Substitutions in an antibody against a MarR-family regulator

The target is a DNA-binding transcriptional regulator of the MarR family from Brevundimonas. The antibody Fv meets it at two helical stretches, a short strand and adjoining loops. All structures and binding effects here are predicted by computation, not measured.

Target: MAYDATTGAAPRRSRRRNALLEALELFRAADPNVRLSTVLAFLYLCENEGFCISELAAASGMTLATASRASRSLIAPGAPGALAPALGLAELRPLGKVRALHLSPAGRDLRDRLDATIVQATTII

Starting Fv: VH: DVQLQESGPGLVKPSQSLSLTCSVTGYSITRPNQLNWIRQFPGNKLEWMGYIIYNGGTRYNPSLKNRVSITRDTSKNQFFLKLNSVTAEDTARYYCTRLKEGFDYWGQGTLVTVSA VL: DIVMTQSQKFMSTSVGDRVSITCKASQNVDDLLAWYQQKPGQSPKLLIYSASDRYTGVPDRFTGSGSGTDFTLTINNMKSEDLADYFCQQMSGNVFTFGAGTKLELK

A model of the two together, with the target as the first chain:
Amino acid sequence: MAYDATTGAAPRRSRRRNALLEALELFRAADPNVRLSTVLAFLYLCENEGFCISELAAASGMTLATASRASRSLIAPGAPGALAPALGLAELRPLGKVRALHLSPAGRDLRDRLDATIVQATTII
Amino acid sequence: DVQLQESGPGLVKPSQSLSLTCSVTGYSITRPNQLNWIRQFPGNKLEWMGYIIYNGGTRYNPSLKNRVSITRDTSKNQFFLKLNSVTAEDTARYYCTRLKEGFDYWGQGTLVTVSA
Amino acid sequence: DIVMTQSQKFMSTSVGDRVSITCKASQNVDDLLAWYQQKPGQSPKLLIYSASDRYTGVPDRFTGSGSGTDFTLTINNMKSEDLADYFCQQMSGNVFTFGAGTKLELK
């Protein structure tokens, strides 16, 4: 704890950007009722483009049902298999015998904003 | 080309442990797919026993979880089934499988008979 | 556990027929439903995943339909090589479960 020597008073608590709050606000802006499973699915995809749904489930520890619903909530409205809210943050592309998840342009933008928020933060909470 | 092949003893005595190996070629078990054991009883009933994932995490069928363990050796690209305290009701053909959108690759299966 | 019921254990059919095999889940499984074919002495083979998507190499005479609790595998223009056991299987629950199977036989 540092004192402000010029005034002789305990220092004011400075307000810092809370990295976790800021990151969650980015997700809330995308969907006010976003599920944690959808948030996690997106974040695992950010590190693992090219996963199919079963690989996403395995990596994240989700059930296949949860990973399926989460990934379908991430793809564009009107895409085959899309599930509301259909955030348009991911795309399913053919990869041999399965379809693979990739970030959409909007998803890549969100990832970049999340990276900037976390890397530049001075506190998590 | 992906191949899975089961190996292990075909005859096990009651109350002993059943141990099987799945050897995987054409695919690294360090990828995050689920690697599963499924058995088929006389009369063709299929039962999922459990899986292991890339980080060693497991999930077991609750009907078996006190007796079953699934492990792996990433250096040999193998995963293993151990089933303790077997009875004649554990007589079945045991398959190792990979889960993608469904169980797309199956071993040939190995028959394990539990008999005195 | 989610119980998968294939109400017909045996079905008699003829080459050229249209055959429908049904499967009912005890609770909603979304479209997380697969169909397998098994011939004597062979391992099960994946036919259909996600309720209606054909696995690579599966002939288009095999079609899957349904969602939620009621599912159907349809074989159009039945061929002799299609005589086999057919199993449905759900992947929605924590425990993956199979139907008891339906055996197609010649009349």

Numbering runs sequentially along each chain. Each step is compared with the reference, the best design so far, which is initially the starting Fv.

Step 1 is light-chain D30N/L32V. D30 forms a salt bridge with target R69, and L32 rests against target L64, A65 and S68. The pair is expected to hurt badly. No reliable binding arrangement emerges; the lost charge, the shorter side chain or both could be responsible.

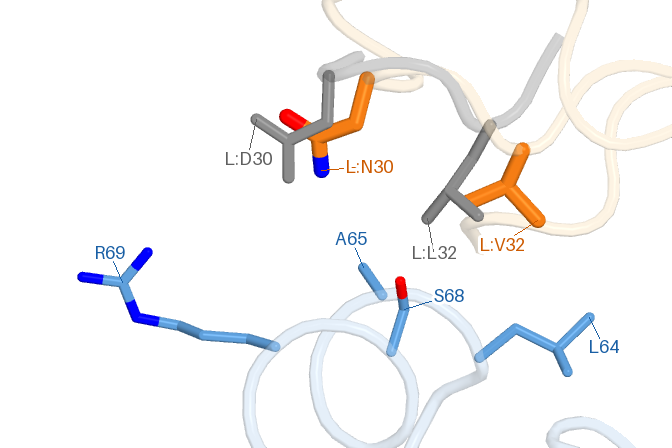
Light-chain D30N/L32V near target L64, A65, S68 and R69, with old side chains gray, new ones orange and target residues blue. These views use one predicted model apiece and draw its polar contacts as dashes; the text counts only contacts that most of the models share.

Step 2 combines heavy-chain P32L with light-chain L32E. The proline lies against target F51 and A59, the leucine against target L64, A65 and S68. A large loss is predicted, and the Fv's placement becomes uncertain. Glutamate plausibly suits that mostly nonpolar patch poorly.

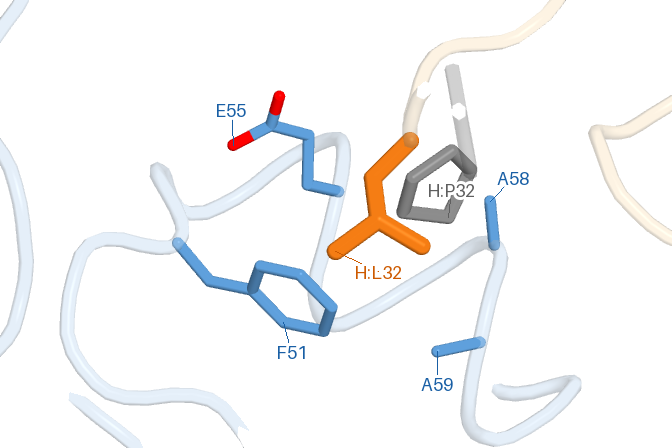
Heavy-chain P32L, overlaid on the reference pose, near target F51, E55, A58 and A59.

Step 3 pairs heavy-chain Y105W with light-chain L32T, replacing a hydrogen-bond partner of target K97 and the same leucine. This is expected to hurt greatly, with no dependable pose. Tryptophan lacks the tyrosine hydroxyl and threonine offers less nonpolar surface, so either may contribute.

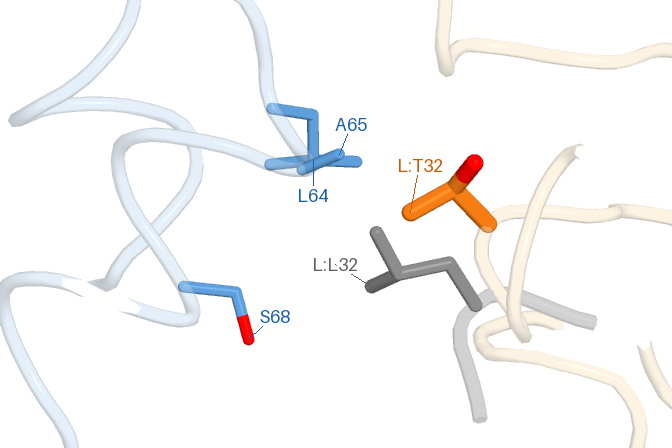
Light-chain L32T beside target L64, A65 and S68.

Step 4 makes heavy-chain P32N and light-chain N94L. The proline contacts target F51 and A59, while the asparagine only grazes target T63. The expected harm is severe. The pose is unresolved, perhaps because the loop loses proline's rigidity.

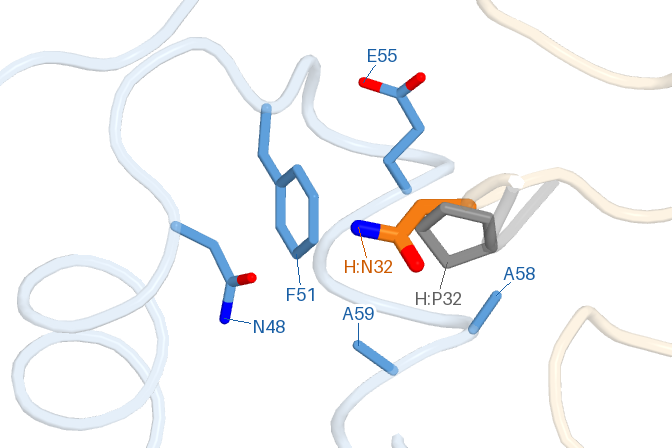
Heavy-chain P32N, overlaid on the reference pose, near target F51, E55, A58 and A59.

Step 5 tries heavy-chain L99M with light-chain D31Y. L99 brushes target S54 and L64, and D31 brushes target R72. Together they are expected to hurt a great deal. No trustworthy complex results, and such faint original contacts do not explain why.

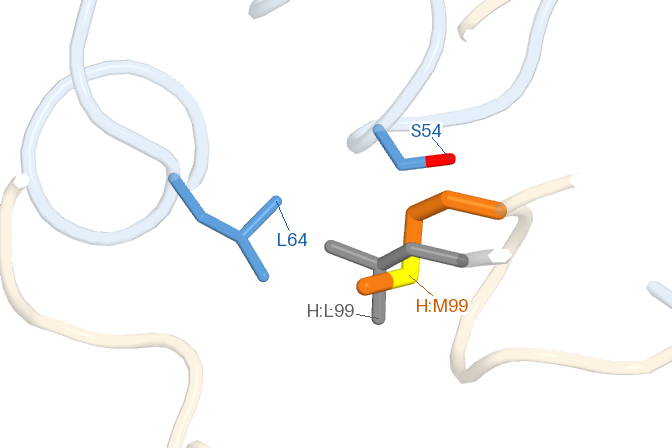
Heavy-chain L99M beside target S54 and L64.

Step 6 joins heavy-chain N33H to light-chain S92V. N33 sits against target E55, and S92 hardly reaches target A65. Predicted binding falls sharply. Both replacements are bulkier, but without a credible pose, crowding is only a guess.

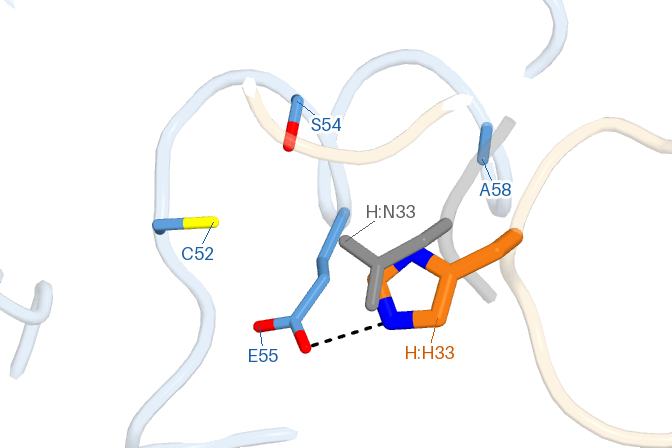
Heavy-chain N33H near target C52, S54, E55 and A58.

Step 7 is heavy-chain Q34F, at a glutamine that skims target A57 and A58. It is expected to help. The phenylalanine nestles against target S54, A57, A58 and L64, probably covering a nonpolar patch that glutamine left underused. Light-chain F96 gains contact with target L64 as light-chain L32 loses it, and light-chain D30 adds a salt bridge to target R72. This design becomes the reference.

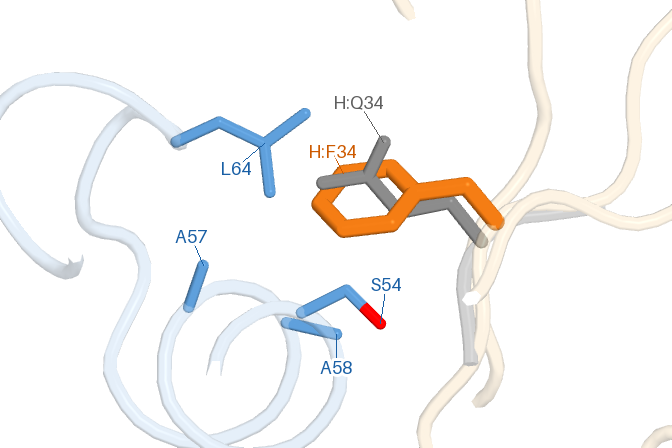
Heavy-chain Q34F among target S54, A57, A58 and L64.

Step 8 is heavy-chain K100H/Y105G. K100 touches target C52 and V98, forms a salt bridge with target E55 and bonds through its backbone to target S54; Y105 bonds to target K97. The pair is expected to help, and both substitutions carry forward. Histidine keeps the C52 and V98 contacts and hydrogen-bonds to S54, while glycine makes no lasting contact. Heavy-chain L99 now engages target S54 and L64, and heavy-chain E101 shifts from target V98 to I53. A better-seated loop may outweigh the lost E55 and R72 salt bridges, though neither substitution can be credited alone.

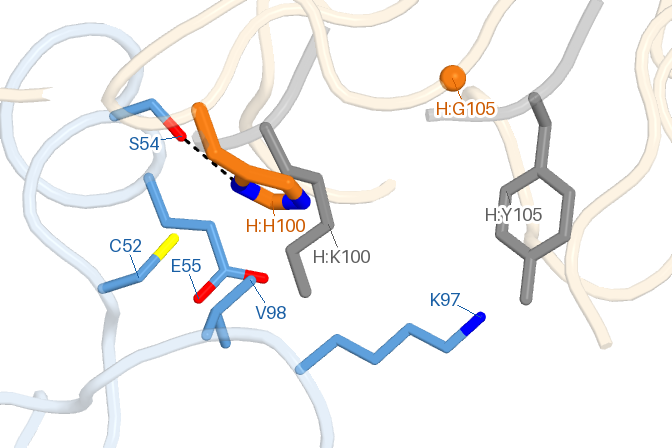
Heavy-chain K100H/Y105G with target C52, S54, E55, K97 and V98.

Step 9 is light-chain D30E/L32P. D30 pairs with target R69, and L32 now leans on target A65 and R69. This is expected to hurt substantially. Glutamate loses the salt bridge despite keeping the charge, and proline touches only A65. Side-chain length may matter, or proline may distort the loop.

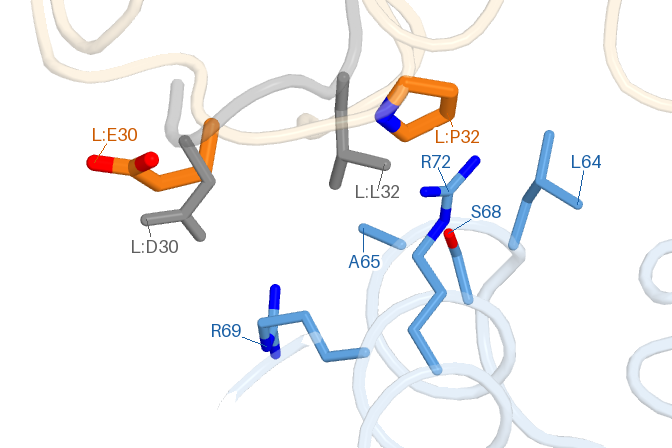
Light-chain D30E/L32P near target A65, S68, R69 and R72.

Step 10 brings together heavy-chain P32I and light-chain L32E. The proline now contacts target F51, E55 and A59, and the leucine target A65 and R69. The prediction is far worse, with no settled pose. Nearby target arginines are apparently not enough to make this glutamate-bearing pair work.

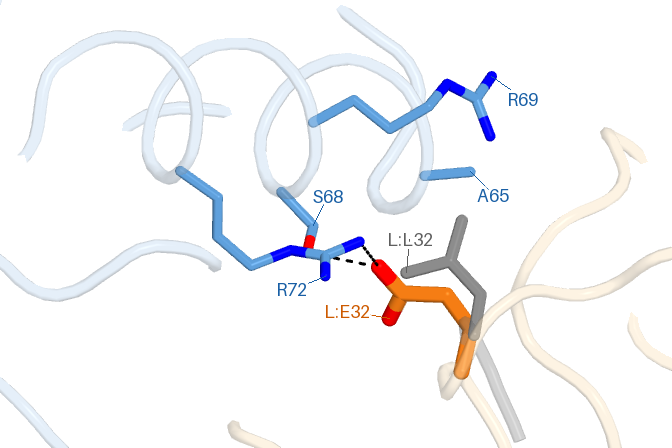
Light-chain L32E near target A65, S68, R69 and R72.

Step 11 makes heavy-chain N33V and light-chain Y55W. N33 by now only skims target S54 and A58, while Y55 lies along target K97. The combination is expected to hurt. Valine grazes A58, and tryptophan reaches both K97 and target V98, but heavy-chain E101 loses its contact with target I53 and a salt bridge to target R99. The larger ring may gain surface at its neighbors' expense.

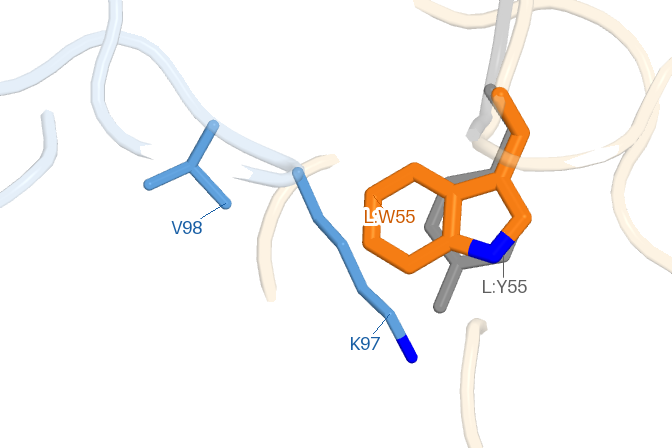
Light-chain Y55W near target K97 and V98, with the reference overlaid on the new pose.

Step 12 is heavy-chain P32V alone, replacing the ring that meets target F51, E55 and A59. It is expected to hurt. Valine touches target E55 and A58 but leaves F51 and A59, and heavy-chain L99 loses its backbone bond to target S54. Proline's shape, beyond its nonpolar character, seems to matter.

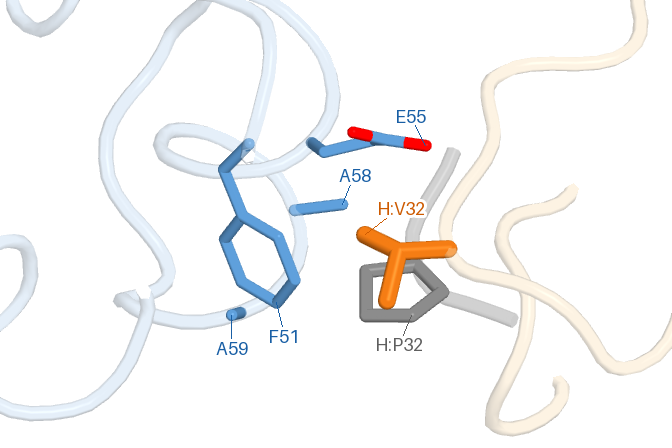
Heavy-chain P32V near target F51, E55, A58 and A59.

Step 13 couples heavy-chain P32V with light-chain Y55H, changing that proline and the tyrosine against target K97. A steep decline is predicted. Valine holds no stable contact, histidine scarcely reaches K97, and light-chain T56 loses a bond to the K97 backbone. Since P32V alone costs less, the smaller ring probably adds to the damage.

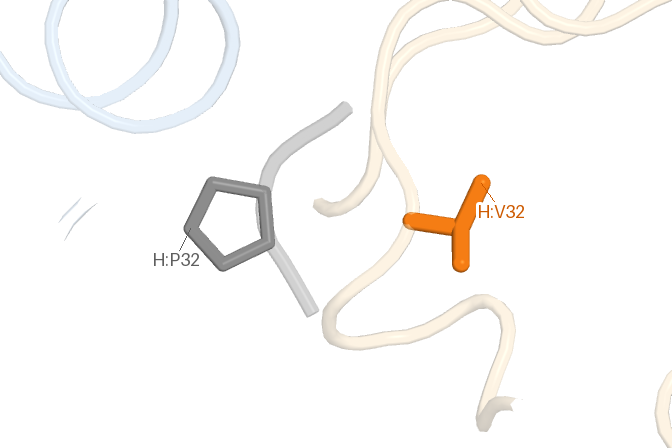
Heavy-chain P32V, with the reference overlaid on the new pose and no target residue near enough to draw.

Step 14 is heavy-chain P32A/H100Y. P32 meets target F51, E55 and A59; H100 touches target C52 and V98 and bonds to target S54. These are expected to hurt considerably. Alanine, like valine, leaves F51 and A59, while tyrosine retains C52 and V98 but drops the hydrogen bond. Both losses may count.

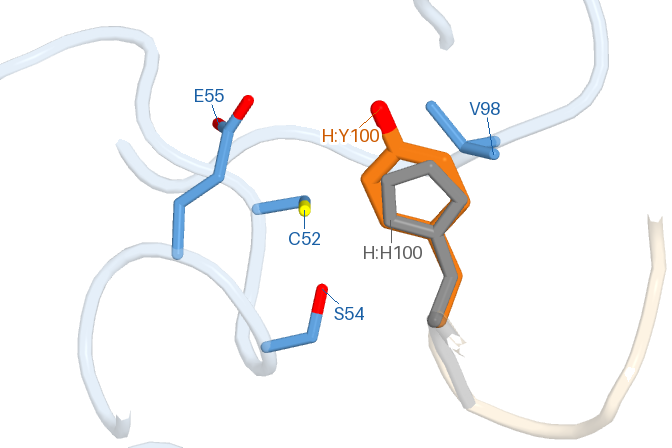
Heavy-chain H100Y with target C52, S54, E55 and V98.

Step 15 is heavy-chain F103L/G105Y, at two residues without lasting target contacts. The pair is expected to help and enters the reference. The restored tyrosine bonds to target K97 again, while leucine stays off the target. Heavy-chain Y54 gains a bond to the target A59 backbone, although heavy-chain R31 loses a salt bridge to target E55. The recovered K97 bond, a loop reshaped by leucine or both may explain the gain.

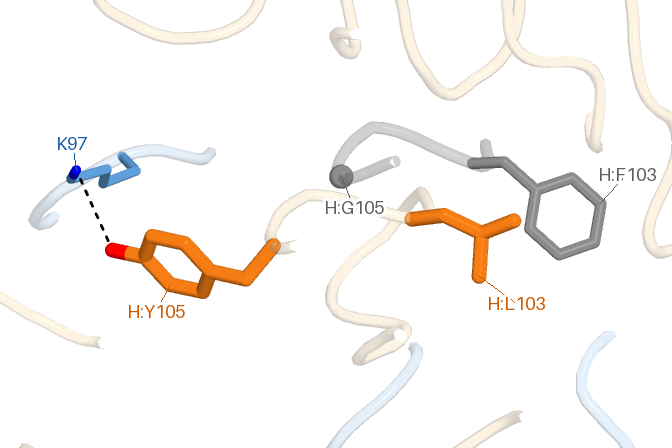
Heavy-chain F103L/G105Y with target K97.

Step 16 is light-chain T56S. The threonine rests against target K97 and hydrogen-bonds to the backbone of target G96 and K97. It is expected to make little difference, so threonine stays. Serine keeps the K97 contact and the backbone-to-backbone bond, suggesting that the lost side-chain bonds add little.

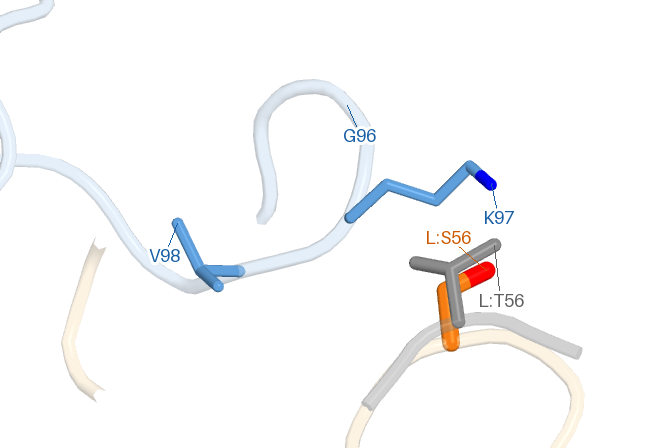
Light-chain T56S beside target G96, K97 and V98.

The best design comes from step 15 and is predicted to bind far better than the start, with a confidently modelled interface. It differs by heavy-chain Q34F/K100H/F103L.

Final Fv: VH: DVQLQESGPGLVKPSQSLSLTCSVTGYSITRPNFLNWIRQFPGNKLEWMGYIIYNGGTRYNPSLKNRVSITRDTSKNQFFLKLNSVTAEDTARYYCTRLHEGLDYWGQGTLVTVSA VL: DIVMTQSQKFMSTSVGDRVSITCKASQNVDDLLAWYQQKPGQSPKLLIYSASDRYTGVPDRFTGSGSGTDFTLTINNMKSEDLADYFCQQMSGNVFTFGAGTKLELK

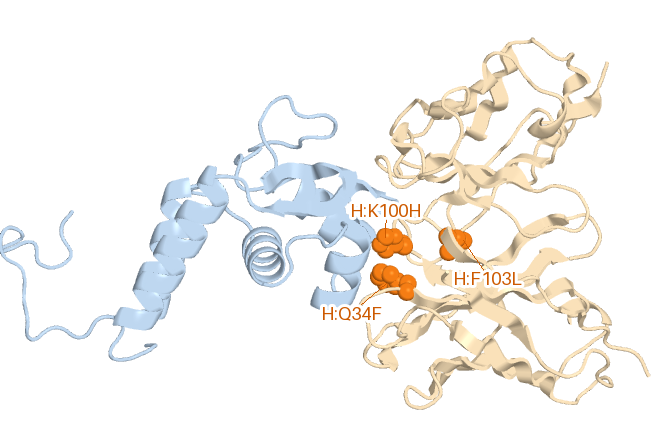
The final complex, with the target pale blue, the Fv pale orange and side chains that differ from the start as orange spheres.

The predictions favor nonpolar cover for target A57, A58 and L64, above all from phenylalanine at heavy-chain 34, the only gain traced to a single substitution. They favor proline at heavy-chain 32 against target F51 and A59, and leucine at light-chain 32 against target L64, A65 and S68. Every design replacing either fares worse, although the leucine is never changed alone.

Around target C52, S54 and V98, the favored design offers heavy-chain H100 for close contact and E101 for hydrogen bonds. Target R69 is met by light-chain D30, and target K97 by tyrosines at light-chain 55 and heavy-chain 105, with threonine or serine at light-chain 56. The predictions argue against shrinking or charging the leucine, giving up the proline, or assuming that a larger ring or a preserved salt bridge to target E55 makes a better design.